A helical minibinder on sigma-70 region 2

The target was sigma-70 region 2 from Firmicutes bacterium CAG:582, part of a protein family that directs bacterial RNA polymerase to promoters. Its binding site was mostly helical, with a hydrophobic patch around Leu96, Leu100, Leu111, Leu146 and Met150, flanked by tyrosines and by charged residues such as Glu27, Asp93, Lys143 and Arg147.

Target sequence: MKERFNELYQLYKNDIYRLAYSYLLNEQDSEDVIQKVYIKLYNNKKILTLSNDEAKRWLFRICINESKDILKSPWKKLKTTITNDVKDNKTKDDSLVDALNNINPDYRIPLYLFYYEGYSIKEIAKQLKKSESAIKMRLLRGKEALRKEMGGSINE

The starting binder, 64 residues long, laid its first helix across this patch, while its second helix reached the target's Asp93, Arg147 and Ile154.

Starting binder: PRTPEEINEEILDTYVELFLNPLMYAGKYARNGGKPLPKEILEKFREERREIMKKIRELYKELQ

Modelled complex:
Amino acid sequence: MKERFNELYQLYKNDIYRLAYSYLLNEQDSEDVIQKVYIKLYNNKKILTLSNDEAKRWLFRICINESKDILKSPWKKLKTTITNDVKDNKTKDDSLVDALNNINPDYRIPLYLFYYEGYSIKEIAKQLKKSESAIKMRLLRGKEALRKEMGGSINE
Amino acid sequence: PRTPEEINEEILDTYVELFLNPLMYAGKYARNGGKPLPKEILEKFREERREIMKKIRELYKELQ
């Protein structure tokens, strides 16, 4: 069990971090999500007996739920207000991350799952508990939102 | 010669590449235990980002 826990950690910690970051766009919050996900794995030994794919899907579900909880937190709202005053020295690269923040987080997760993780529309629909047509729409709107919000950065 | 639809589809897919770039960077940050990444790794991701931006600009020129 200890070896299987470590195996799943090494296999998927970076994937879980990227998924959280696609939603949160914040390094510290994404690290907090990793910690919460793996605490839940430690406390749910039955997941350790699943196949790699089944365990990964469970880990991603927990990751999405924990990420949504962080955005609802009053502490997050206070922290964001405080840190916005110290971002006066933005670079060209920082402007791309700011543009991503203007995109609905619900578009960012399907884009990540489809284009980076290689999930099918059907698999994303099952993962997010949405219809396939809703996922197709989110992918299209997500790509259009990327073009709209990131288009200014192309000329910089 | 490609059709305008084919060019526009590649433009949208290339914006997806631009979206994925900071996620790949963030994954390396997690692997580094929350420490700042080496300057050369950061510059590699910034260089890749600039090449993606250049590709988008060239696709728009082809569309004209």

All structures and binding changes described here were computed, not measured. Each mutant was made from, and compared with, the best design up to that point, called the parent sequence.

The first swap was Met53Lys, in the second helix, where methionine had rested against the target's Ser153 and Ile154. The binder ended up with about the same predicted binding, and the parent sequence stayed. Lysine lost Ser153 but kept Ile154, probably because its long hydrocarbon stem could stand in for methionine.

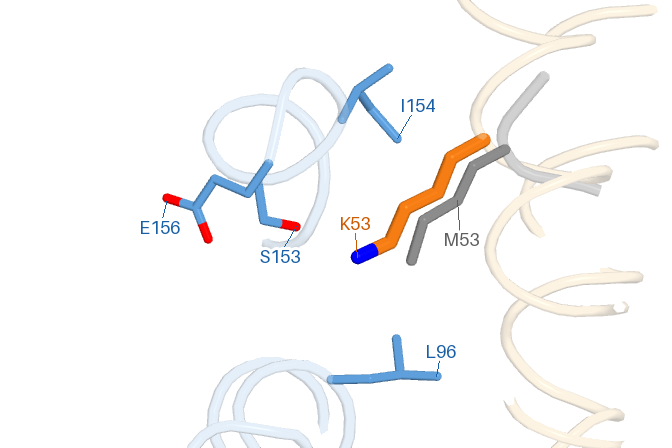
Met53Lys near the target's Ser153 and Ile154, with the old side chain in gray, the new one in orange and target residues in blue. Throughout, dashed lines are the polar contacts of just the one model drawn; a bond that most other predictions lack is treated as absent in the text.

Phe19Ile altered a first-helix residue that had nestled among the target's Leu100, Arg108, Leu111, Tyr112 and Leu146. Compared with the parent sequence, it produced far looser predicted binding and was discarded. No reliable bound arrangement emerged. Isoleucine is also hydrophobic, but it is shorter and branches near the backbone, so it presumably could not fill the space occupied by the flat ring.

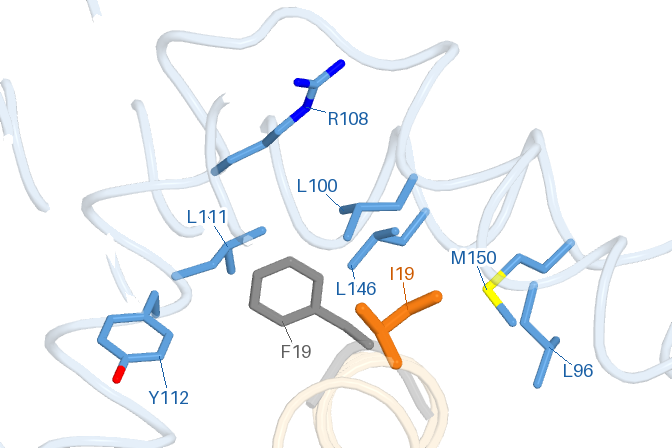
Phe19Ile among the target's Leu100, Arg108, Leu111, Tyr112 and Leu146.

The next mutant was Tyr15Asp/Arg57Tyr. The binder's Tyr15 had lain against the target's Leu146, Arg147, Met150, Gly151 and Ile154, and its Arg57 had touched Ile154 and hydrogen-bonded to that residue's backbone. With these swaps, the modelled complex seemed far more loosely bound, and neither was kept. The binder could not be placed with confidence. Putting a small carboxylate on a largely nonpolar surface was a plausible cause, though the two swaps were not separated.

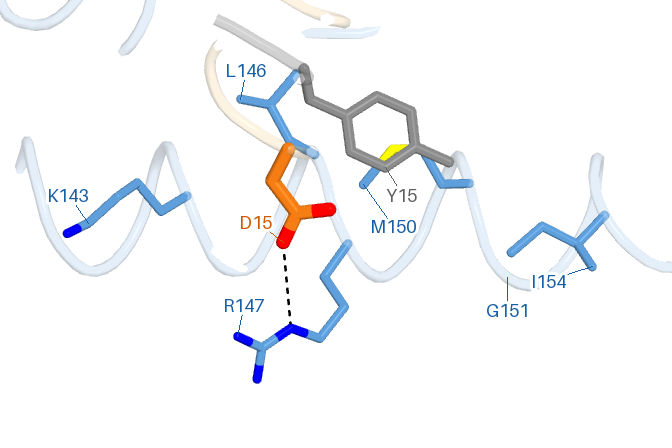
Tyr15Asp beside the target's Leu146, Arg147, Met150 and Ile154.

Val16Ile/Arg31Lys made two conservative swaps in the first helix. Val16 had contacted the target's Tyr115 and Lys143, while Arg31 had touched its Asn14 and sat near the like charge of its Arg18. Predicted binding deteriorated, and the parent sequence stood. Both new residues kept the old packing partners, but contact with the target's Tyr116 passed from the binder's Met24 to its Leu20. The bulkier isoleucine may have nudged the helix, although the lysine could also have contributed.

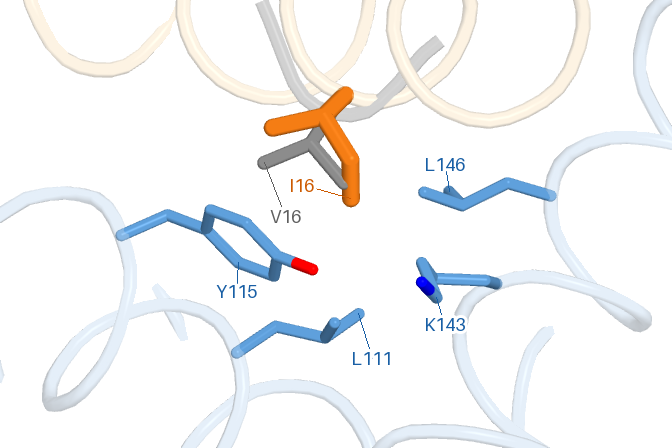
Val16Ile near the target's Tyr115 and Lys143.

A double change was then made to the second helix, Arg46Leu/Arg57Leu. Arg46 had formed a salt bridge with the target's Asp93, and Arg57 had supplied the backbone hydrogen bond to its Ile154. The predicted outcome was a decline, so the pair was dropped. Leu46 found no lasting partner, Leu57 merely touched Ile154, and the binder's Tyr60 lost its hydrogen bond to the target's Arg147. Nonpolar side chains apparently could not make up for these polar links.

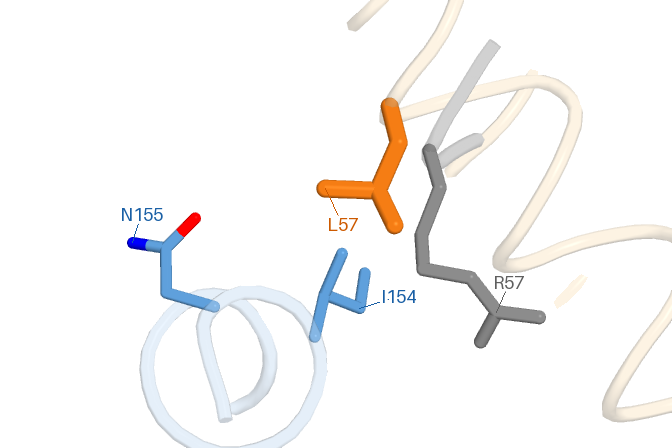
Arg57Leu beside the target's Ile154 and Asn155.

Asn8Lys/Tyr60Glu involved two binder residues near the target's Arg147. Asn8, in the first helix, had only grazed it, whereas Tyr60, in the second, had leaned on it and formed a hydrogen bond. The binder ended up with better predicted binding, and the mutant became the parent sequence. Glu60 formed a salt bridge with Arg147, the binder's Ile11 gained contact with the same arginine, and Lys8 had no stable partner. Charge pairing was the likeliest explanation, but neither swap was tested alone.

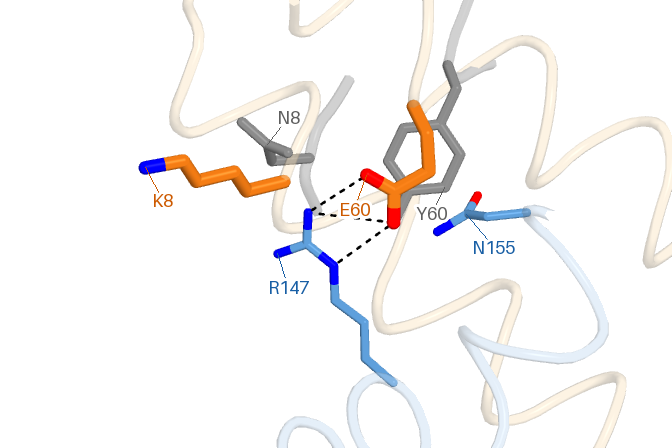
Asn8Lys/Tyr60Glu around the target's Arg147.

Leu18Tyr/Ala30Ile enlarged two first-helix residues. Leu18 had touched the target's Leu96 and Met150, and Ala30 its Tyr17. Against the new parent sequence, the pair produced much looser predicted binding and was set aside. The model gave no dependable placement of the binder. Crowding at either position could have been responsible.

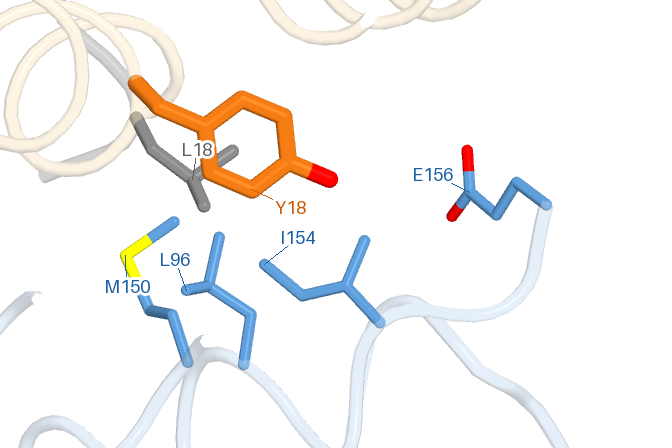
Leu18Tyr near the target's Leu96, Met150 and Ile154.

Asp13Tyr replaced a first-helix residue that had made a salt bridge with the target's Lys143. With tyrosine there, the modelled complex seemed about as tightly bound, and the aspartate was retained. The new ring lay against the target's Tyr115, suggesting that aromatic packing roughly compensated for the lost charge pair.

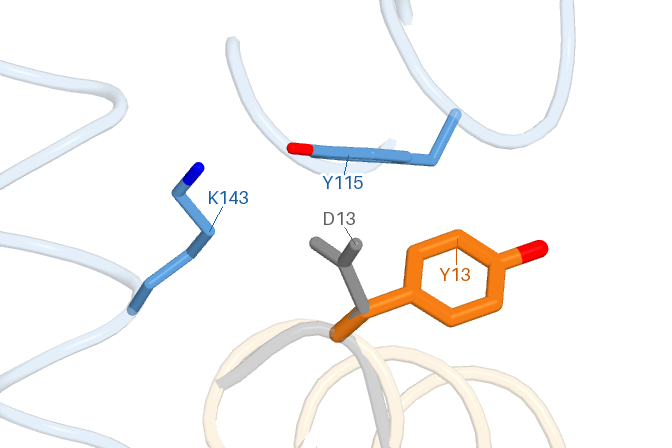
Asp13Tyr beside the target's Tyr115 and Lys143.

Val16Ala/Arg57Lys shortened the valine facing the target's Tyr115 and Lys143 and the arginine resting on its Ile154. Predicted binding held steady, leaving the parent sequence unchanged. Ala16 kept both partners, while Lys57 only brushed Ile154. The binder's Asp13 and Leu20 gained contacts with the target's Tyr115, and its Leu12 with Glu144. A smaller residue at position 16 may have let the helix settle closer, offsetting what was lost.

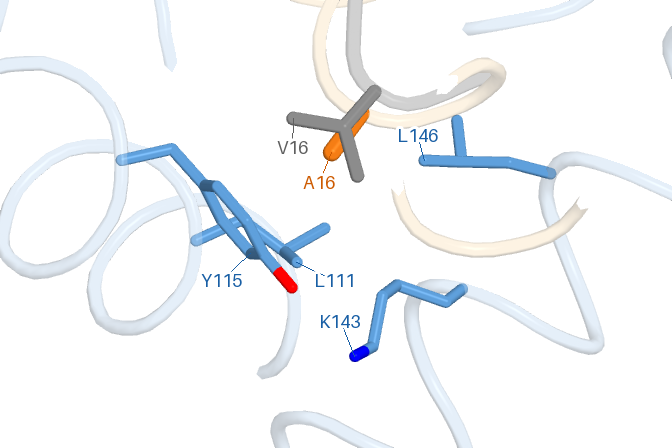
Val16Ala near the target's Tyr115 and Lys143.

A single change followed, Tyr15Leu, at the binder's ring lying along the target's helix from Leu146 to Ile154. The predicted outcome was a steep decline, and the tyrosine stayed. No trustworthy complex was obtained. Since leucine is nonpolar, hydrophobicity alone seemed insufficient here, and the flat shape of the ring probably mattered.

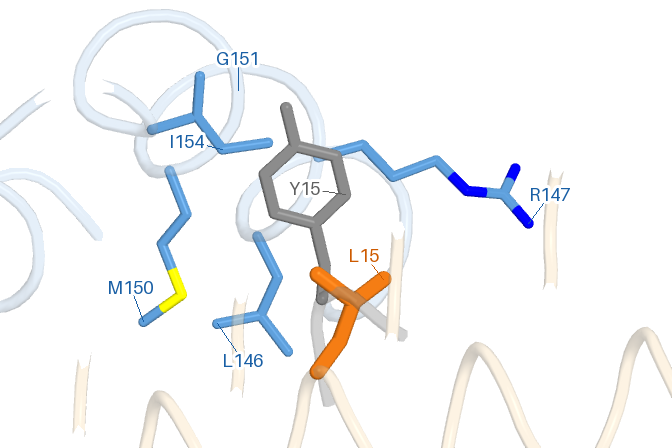
Tyr15Leu against the target's Leu146, Arg147, Met150 and Ile154.

Asp13Val/Tyr15Gln replaced both that ring and the binder's salt bridge to the target's Lys143. The binder ended up with far worse predicted binding, and the mutant was rejected. Its position on the target was again uncertain. The earlier results at the two positions pointed toward the missing ring, but an effect of valine, which favors helices poorly, could not be excluded.

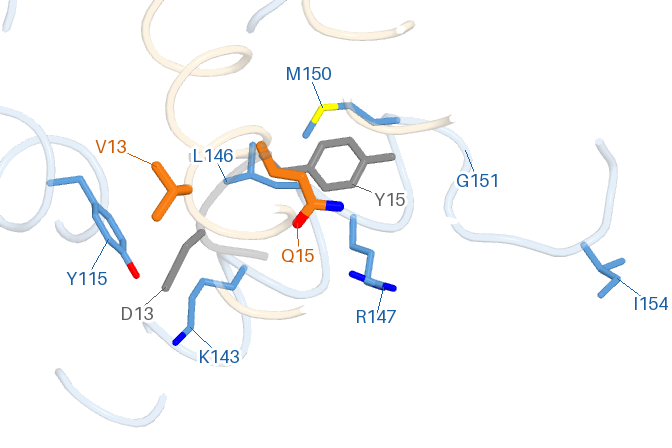
Asp13Val/Tyr15Gln near the target's Tyr115, Lys143, Arg147 and Met150.

Leu12Pro changed a first-helix leucine that had lain across the target's Lys143 and Arg147. Relative to the parent sequence, it produced looser predicted binding and was not carried forward. Proline reached only Lys143. Besides offering less surface, it lacks the backbone hydrogen that a helix uses for bonding, so it may have distorted this stretch.

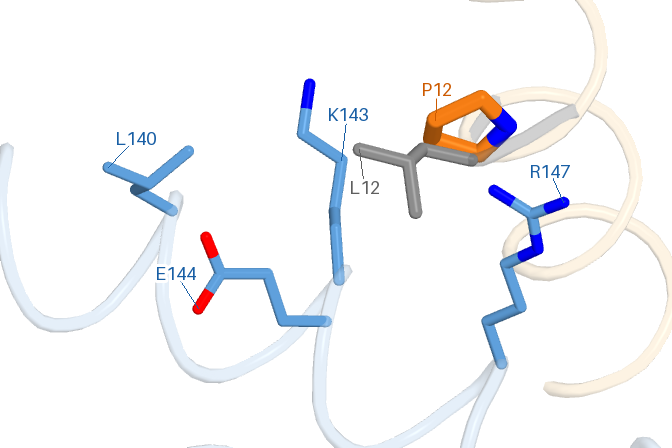
Leu12Pro beside the target's Lys143 and Arg147.

Ala26Gly removed a first-helix methyl group that had touched the target's Tyr17 and Tyr21. With glycine, the modelled complex seemed just as tightly bound, and the parent sequence was kept. The backbone at position 26 formed a hydrogen bond to Tyr17, which perhaps balanced the small loss of packing.

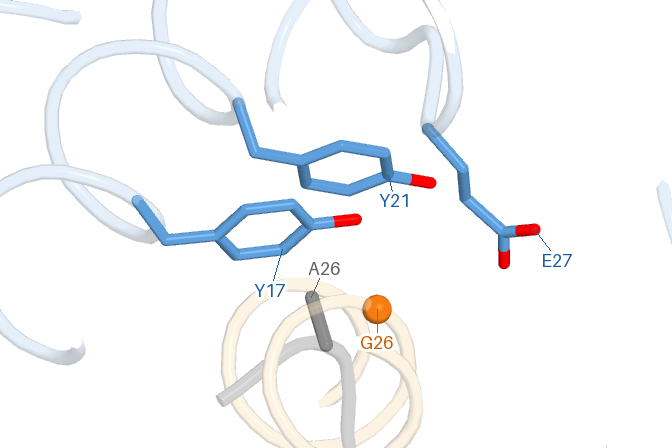
Ala26Gly near the target's Tyr17 and Tyr21.

Val16Leu returned to the binder's valine beside the target's Tyr115 and Lys143. Predicted binding deteriorated sharply, and the valine remained. No convincing complex was found. Alanine had been tolerated here and isoleucine had been part of a weaker mutant, so the space was probably too tight for anything larger than valine.

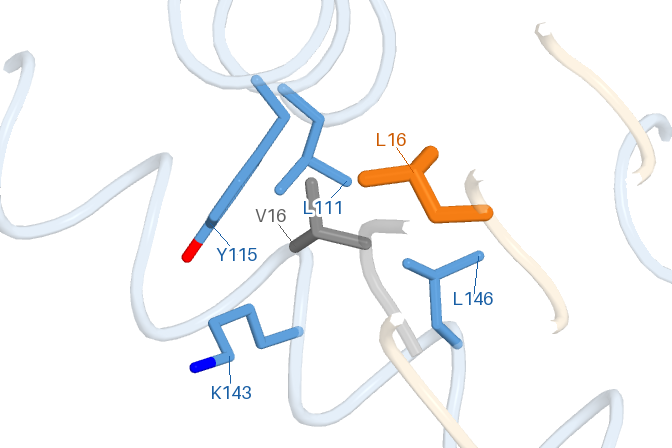
Val16Leu near the target's Leu111, Tyr115, Lys143 and Leu146.

Another change, Tyr29Lys, was made late in the first helix, where the ring had rested on the target's Glu27. The predicted outcome was an improvement, and this mutant became the parent sequence. Lysine preserved the contact and added a salt bridge to Glu27, although the binder's Ala26 lost touch with the target's Tyr17. A positive charge probably suited this acidic edge better than a neutral ring.

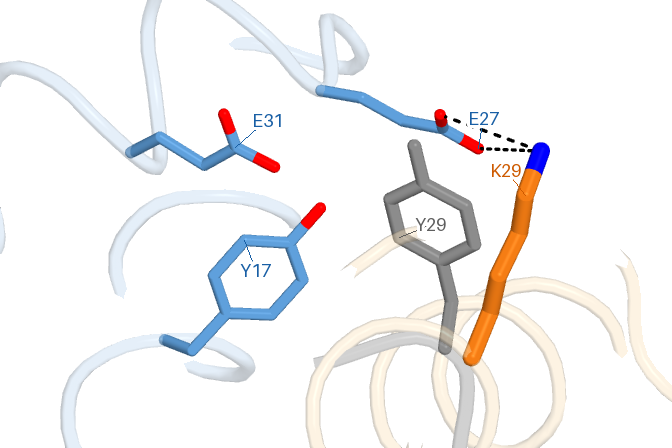
Tyr29Lys near the target's Tyr17, Glu27 and Glu31.

Pro22Leu replaced a proline within the first helix that had touched only the target's Leu96. The binder ended up with better predicted binding, and the swap entered the parent sequence. Leucine reached Leu96, Val97 and Leu100, while the binder's Leu20 gained the target's Tyr115 and its Tyr25 gained Asp93 and Asp94. Meanwhile the binder's Leu18 left Leu96 and its Lys29 left Glu27. Fuller coverage of the hydrophobic patch, perhaps with a more regular helix, seemed to outweigh those losses.

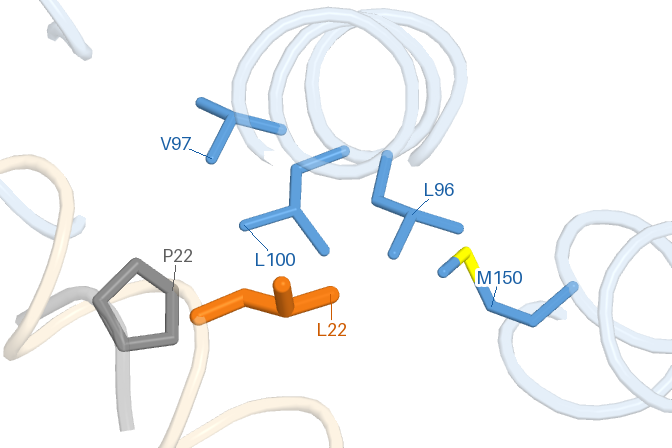
Pro22Leu beside the target's Leu96, Val97 and Leu100.

Leu23Ala/Ile56Val trimmed one residue in each helix. Leu23 had sat among the target's Tyr21, Ser22 and Tyr112, and Ile56 against its Ile154. Compared with the parent sequence, the pair produced far looser predicted binding and was discarded. Val56 still met Ile154, but Ala23 kept only Ser22, and the binder's Leu22 lost the target's Leu100. The gap left beside the two tyrosines was the likelier cause, though neither swap was isolated.

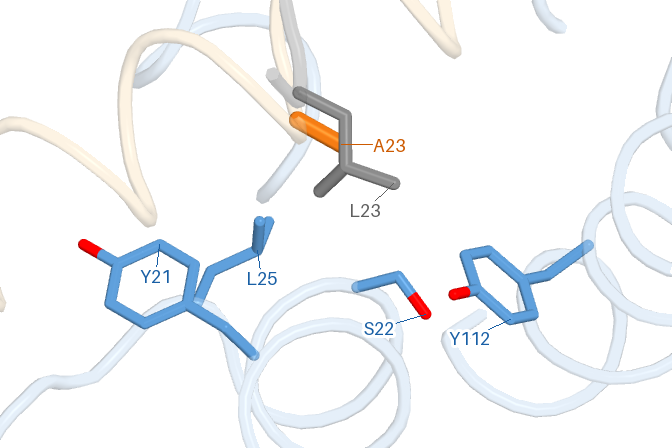
Leu23Ala near the target's Tyr21, Ser22 and Tyr112.

Tyr15His changed the binder's ring that had lain on the target's Leu146, Arg147, Met150 and Ile154. With histidine, the modelled complex seemed about as tightly bound, and the parent sequence stood. The smaller ring kept every partner except Met150, and the binder's Leu18 gained contact with Ile154. Set beside the leucine, aspartate and glutamine mutants, this suggested that a flat aromatic ring mattered more than hydrophobicity.

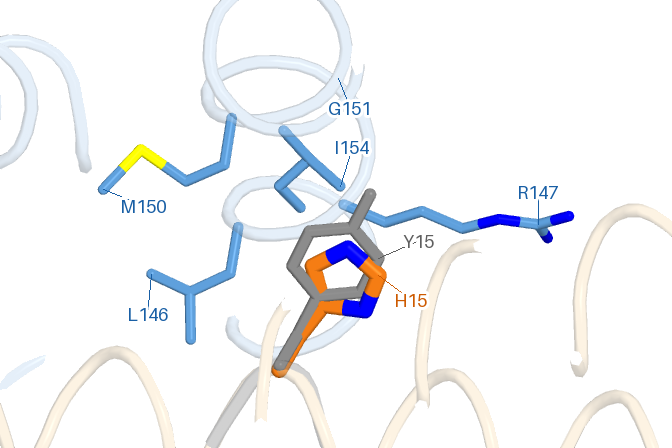
Tyr15His against the target's Leu146, Arg147, Met150 and Ile154.

The best design overall was Asn8Lys/Pro22Leu/Tyr29Lys/Tyr60Glu, predicted to bind far better than the start and modelled with a confident interface. In that model the binder's Lys29 paired with the target's Asp94 instead of Glu27, and its Lys8 sat near the like charge of Arg147, with no evident benefit.

Final binder: PRTPEEIKEEILDTYVELFLNLLMYAGKKARNGGKPLPKEILEKFREERREIMKKIRELEKELQ

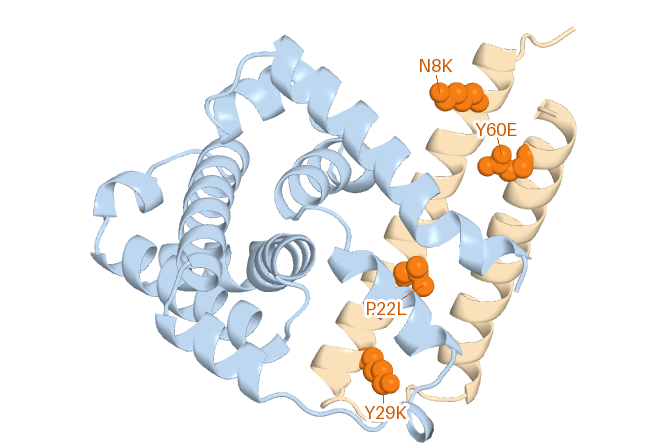
The whole final complex, with the target in pale blue, the binder in pale orange and the side chains that differ from the start as orange spheres.

The predictions favored a binder whose first helix carried the interface through closely fitted side chains: an aromatic ring at position 15, phenylalanine at 19, leucine at 12, 22 and probably 23, and nothing larger than valine at 16. Around this core they favored complementary charges, with lysine at 29 near the target's acidic residues and, on the evidence of double mutants, glutamate at 60 facing Arg147 and arginine at 46 facing Asp93. Positions 13, 26 and 53 each tolerated a different kind of residue. The changes to avoid were removing the ring at 15 or 19, proline at 12 or 22, enlarging 18 and 30 together, and replacing both Arg46 and Arg57 with nonpolar side chains.